Engineer: The target is a STAS domain-containing protein from unclassified Armatimonadota: MSRQGDSCFEIRLRNAEGIPIVQVVGNMTRAALKTVRLILERLASAGHYHVVLNIERVHNINWKLLTGLAGAVRSIRQHYGVVDLVPSRENVQELLQADRIGRLFRISLSERHAISRIKKLPRPPDKVSDTSARLK

The starting binder is a nanobody, numbered sequentially along its chain: QVQLVESGGGLVQAGGSLRLSCAASGSTFSNYLMGWYRQAPGKQRDFLAVISSEGSTYYADSVKGRFTISRDNAKNTAYLQMNSLKVEDTAVYYCAAFANGSVTRNYWGQGTQVTVSS

The two are predicted to dock like this:
């Protein structure tokens, strides 16, 4: 059980209206990145191809570290999915200017808007019995 | 390729209003986040506002409440409405189109001059 460096981040898994939310709080360290990558891979393996990555509460983001998610994100996109990135207020300008981030992620300026956009996407027709039309 | 052309700059009195337009050429305008920046002589380029393809916005604190970014995807145009203008708003204003998901690179306009006189 290692605590070295992990006091710099927390990862919260949430579900909002049927949509998985991976939230990072604190610093986006290599350890946090590895954990996020594993979570995205598990979600994709379970058939969840529309995911929100919320980094609104991440401090001093190193956008180059986010490219370490490329494999997991590309796998989701190959299934016509999206990883919708919600940046912190202090980092939004820097992230927008990093071309690789915009190519890898869809960027939403709020979590609510990311959820709304994902709810409008078509779903695979034969897998999930989804009753979202009944306003769950 | 995307080309961005700003218009609507000029001379305006302090307290006045001005609306900038950013016309984009290209069929993929609706895929970009659109932003406005400015640069005064001898200063770094400052972020002002950004709007997502679906209309969510974010503003720099220095212009929040005075400036409004908007877009019309049918006209491939982004706008910056600037109210309550101050002499300190004098700068060259640039629009930008930022890569988002399926699009591959960022684009910048050539800029339009805004001069606010007292």

Where do they meet?

Analyst: The target offers a hydrophobic patch of V92, L96, I107 and L109, bordered by H113 and arginines including R89, R103, R106 and R117. Nothing here is measured: structures are computed, and every verdict on binding comes from a predicted interface score.

Engineer: The first candidate is F to N at position 98, in CDR3. The phenylalanine rests against target L96 and Q97. What happens?

Analyst: It is predicted to weaken binding greatly. No reliable bound arrangement emerges, perhaps because a small polar amide cannot cover the leucine as the ring does.

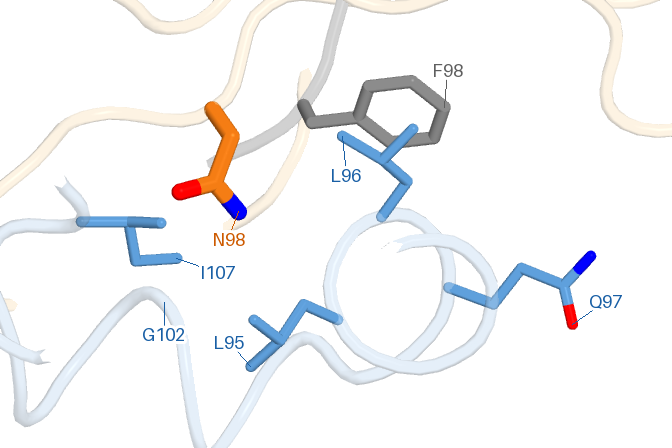
F to N at position 98 near target L96 and Q97, with the old side chain gray, the new one orange and target residues blue. Only one of the repeated predictions is pictured each time, with dashes for its possible hydrogen bonds; the text follows the consensus of the predictions, so the two can differ.

Engineer: What about V to F at position 50, in CDR2, where valine touches target L96 and L109?

Analyst: The calculation strongly disfavors it. The binder's placement becomes uncertain, and the ring is probably too bulky for the space.

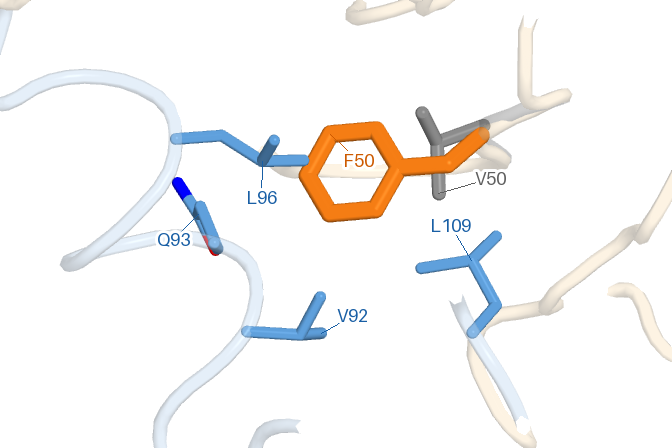
V to F at position 50, overlaid on the earlier pose, near target L96 and L109.

Engineer: And N to R at position 100? This CDR3 asparagine lies against target R106 and I107, hydrogen bonding to the latter's backbone.

Analyst: It is expected to reduce affinity sharply, so the start remains the running best. There is no dependable pose; nearby target R106 and R117 may repel another positive charge.

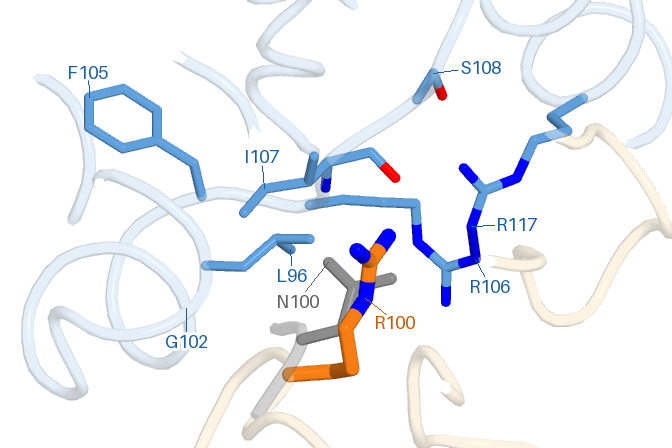
N to R at position 100, overlaid on the earlier pose, near target R106, I107 and R117.

Engineer: Next come S to M at position 56 and Y to L at position 58, together in CDR2. The serine hydrogen bonds to target H113, and the tyrosine meets target R89 and V92.

Analyst: The pair is superior by the score and becomes the running best. Methionine contacts target H113, leucine contacts target V92, and both reach target L109. Binder Y37 also gains target Q97, and binder Y59 makes a backbone hydrogen bond to target R89. Fuller hydrophobic coverage may help, though neither mutation can be credited alone.

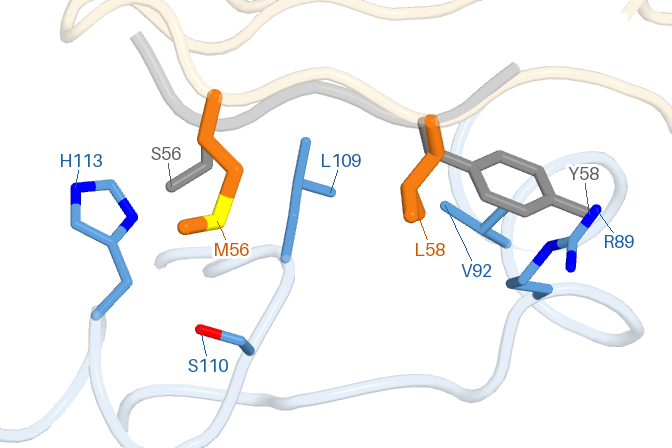
S to M at position 56 and Y to L at position 58, near target V92, L109 and H113.

Engineer: On that design, how does N to D at position 100 fare, replacing the asparagine beside target R106 and I107?

Analyst: It is predicted to strengthen binding and is carried forward. Aspartate keeps the hydrogen bond to target I107 and adds a salt bridge with target R117, so negative charge appears to suit this basic spot. Binder E54 gains a hydrogen bond to target H113, while binder Y59 loses its own to target R89.

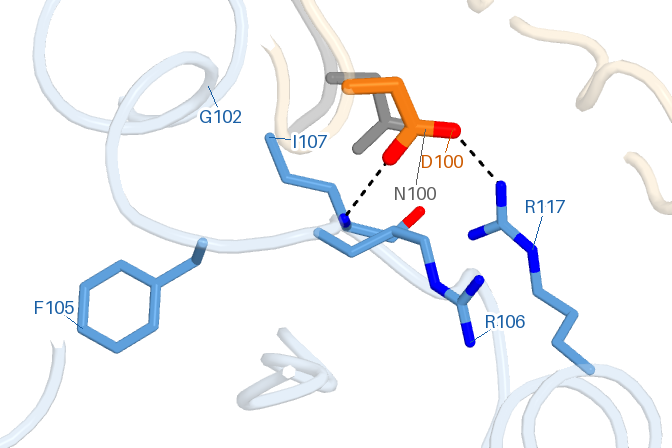
N to D at position 100, near target R106, I107 and R117.

Engineer: What of F to L at position 98, where the ring now rests on target L96?

Analyst: It is far inferior by the score. Leucine still meets target L96, so the contacts do not explain the drop; the ring's flat shape may matter.

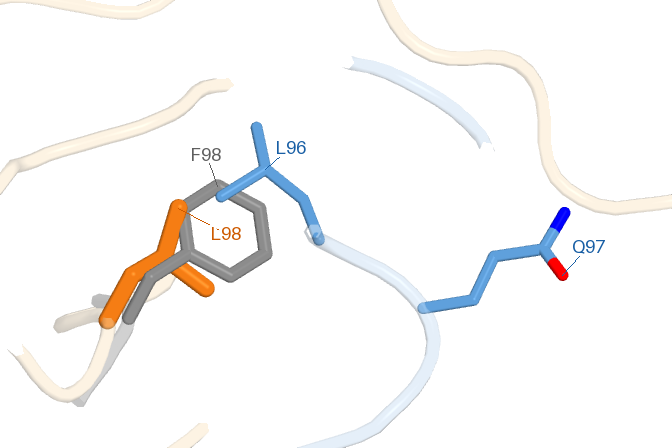
F to L at position 98, near target L96 and Q97.

Engineer: And F to Y at position 98, at that same contact with target L96?

Analyst: It is heavily disfavored by the calculation. No convincing complex results, possibly because the hydroxyl lacks room or a polar partner.

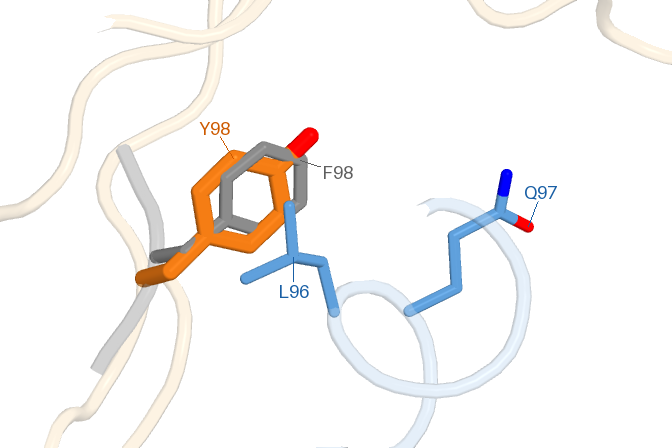
F to Y at position 98, near target L96 and Q97.

Engineer: Another candidate combines L to M at position 58 with A to G at position 99. The leucine touches target V92 and L109, and the alanine target G102.

Analyst: The pair is expected to reduce affinity and is dropped. Methionine keeps those contacts and adds target S88 and R89, but glycine scarcely reaches target G102. A looser CDR3 or the flexible methionine could outweigh the gains; their effects cannot be separated.

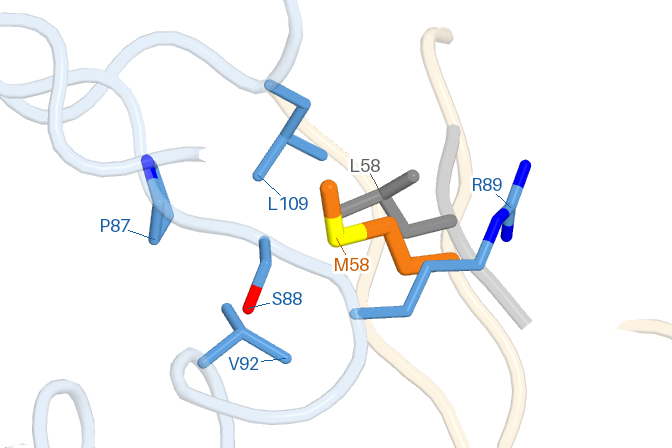
L to M at position 58, near target S88, R89, V92 and L109.

Engineer: How about R to K at position 105, a CDR3 residue that only grazes target D99?

Analyst: It is inferior by the score. Lysine brushes target D99 and R103, and binder D100 gains contact with target R106, none of which explains the decline.

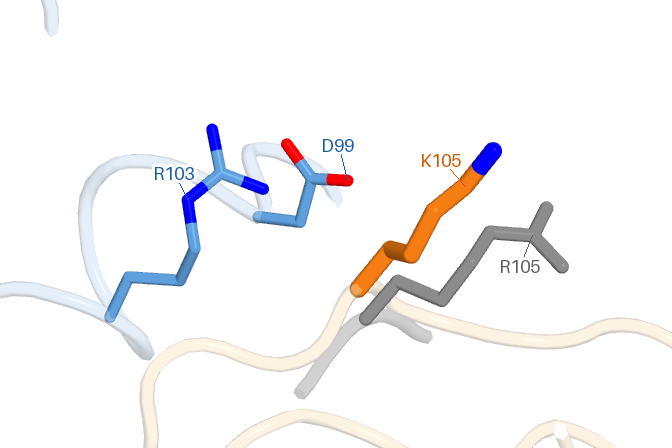
R to K at position 105, near target D99 and R103.

Engineer: Next is D to P at position 100, where aspartate bonds to the target's I107 backbone and pairs with its R117.

Analyst: That is predicted to weaken binding severely. The binder cannot be placed with confidence. Proline lacks the charge and the hydrogen-bonding side chain, and may also distort the loop.

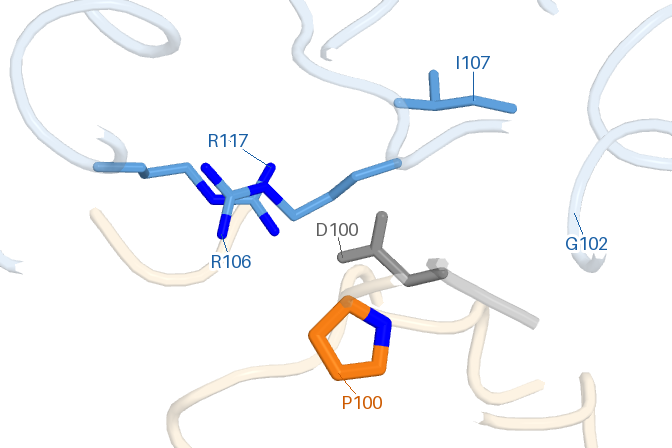
D to P at position 100, near target I107 and R117.

Engineer: And I to L at position 51, in CDR2, which hardly reaches target L109?

Analyst: The calculation strongly disfavors it. Leucine has no consistent target contact, so the interface offers little explanation. The isoleucine may support CDR2 from within.

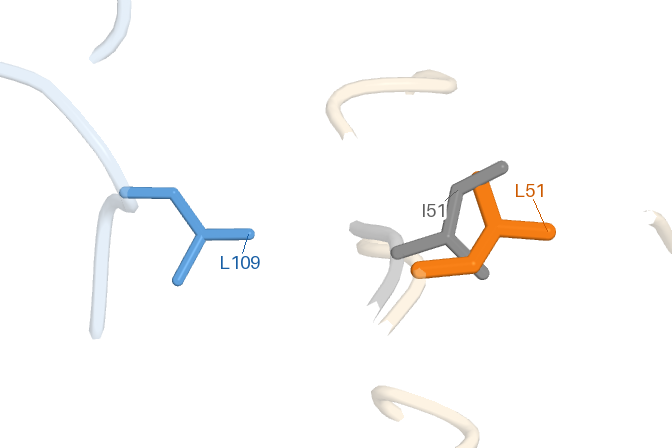
I to L at position 51, near target L109.

Engineer: What does Y to R at position 59 do? The tyrosine just skims target R89.

Analyst: Predicted binding is about the same, and the running best stands. Arginine is equally peripheral, which may be why the swap matters little.

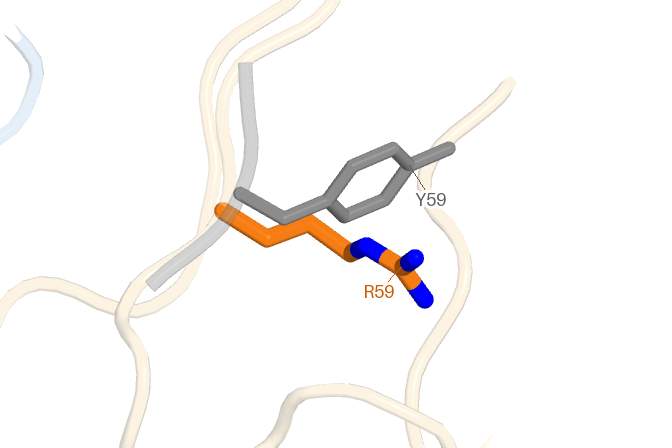
Y to R at position 59, with no target residue near enough to draw.

Engineer: And T to Q at position 104, in CDR3, where threonine lightly touches target R103?

Analyst: It is roughly level by the score and is not kept. Glutamine makes the same faint contact, apparently adding nothing.

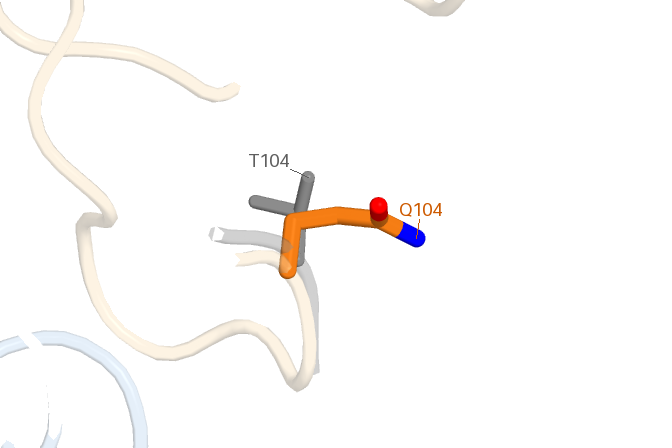
T to Q at position 104, with no target residue near enough to draw.

Engineer: What about V to W at position 103? This valine also just brushes target R103.

Analyst: It is expected to enhance affinity and joins the running best. Tryptophan lies against that arginine, plausibly because a broad aromatic face suits a flat, positively charged group. The backbone bond from binder Y59 to target R89 also returns.

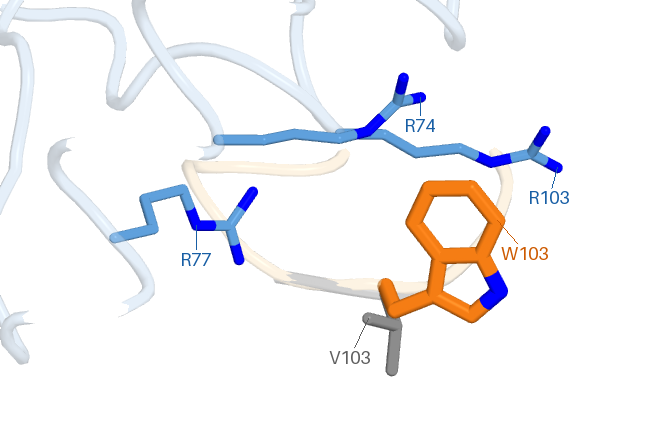
V to W at position 103, near target R74, R77 and R103.

Engineer: Then M to P at position 56, where methionine contacts target L109 and H113?

Analyst: It is favored by the calculation and carried forward. Proline touches only target H113, while binder S52 picks up target L109. There are costs: binder S52 and Y59 lose hydrogen bonds, binder Y37 leaves target Q97, and binder D61 nears the like-charged target E90. The contacts leave the gain unclear, but proline may stiffen CDR2 in a suitable shape.

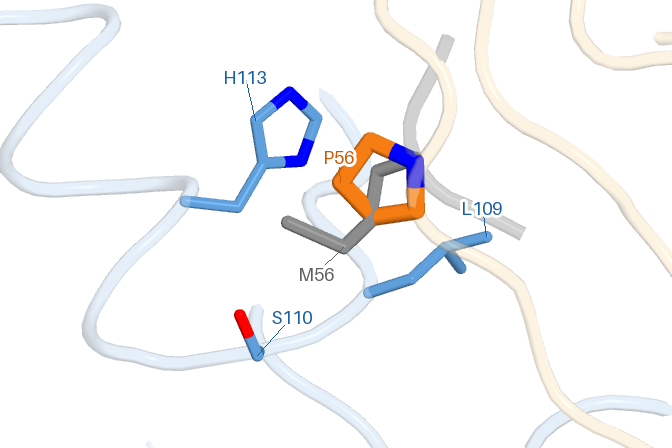
M to P at position 56, near target L109 and H113.

Engineer: And P to S at position 56, putting the starting residue where proline meets target H113?

Analyst: It is predicted to weaken binding, so proline stays. Serine still touches target H113, but other contacts shift: binder E54 gains a salt bridge with target R106, while binder L33, F47 and S52 lose target I107, V92 and L109, respectively. This fits the idea that proline holds the loop in place.

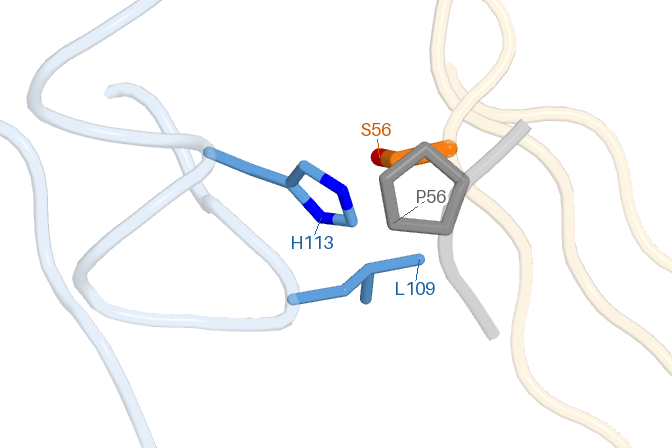
P to S at position 56, near target L109 and H113.

Engineer: Which design is best overall?

Analyst: The one carrying P56, L58, D100 and W103. It is far superior to the start by the score, with a confidently predicted interface: QVQLVESGGGLVQAGGSLRLSCAASGSTFSNYLMGWYRQAPGKQRDFLAVISSEGPTLYADSVKGRFTISRDNAKNTAYLQMNSLKVEDTAVYYCAAFADGSWTRNYWGQGTQVTVSS

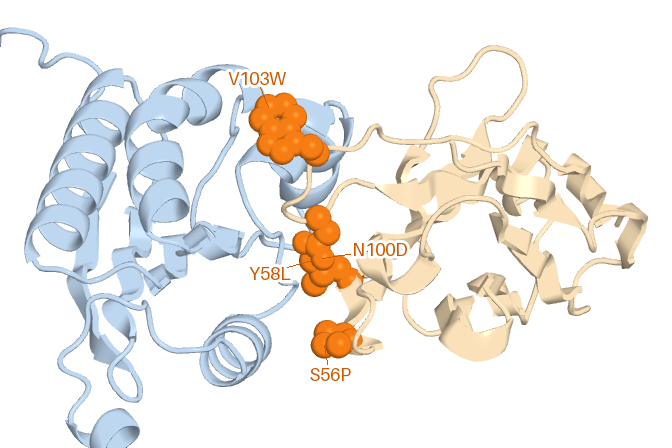
The final complex, with the target pale blue, the binder pale orange and side chains that differ from the start as orange spheres.

Engineer: So what does this target want from a binder?

Analyst: The predictions favor closely fitted hydrophobic side chains over the central patch: binder F98 and V50 on target L96, and binder L58 on target V92 and L109, though that leucine's benefit is seen only in a pair. Around the patch, they favor aspartate at binder position 100, joining binder E54 at target R117, tryptophan at 103 against target R103, and proline at 56 beside target H113. In the model, the backbone of binder G101, S102 and T104 further secures CDR3 through hydrogen bonds.

They disfavor a bulky ring at binder position 50, arginine or proline at 100, and every replacement tried at 98. Even conservative swaps at binder positions 51 and 105 are predicted to cost affinity, so a residue with little target contact is not necessarily free to change.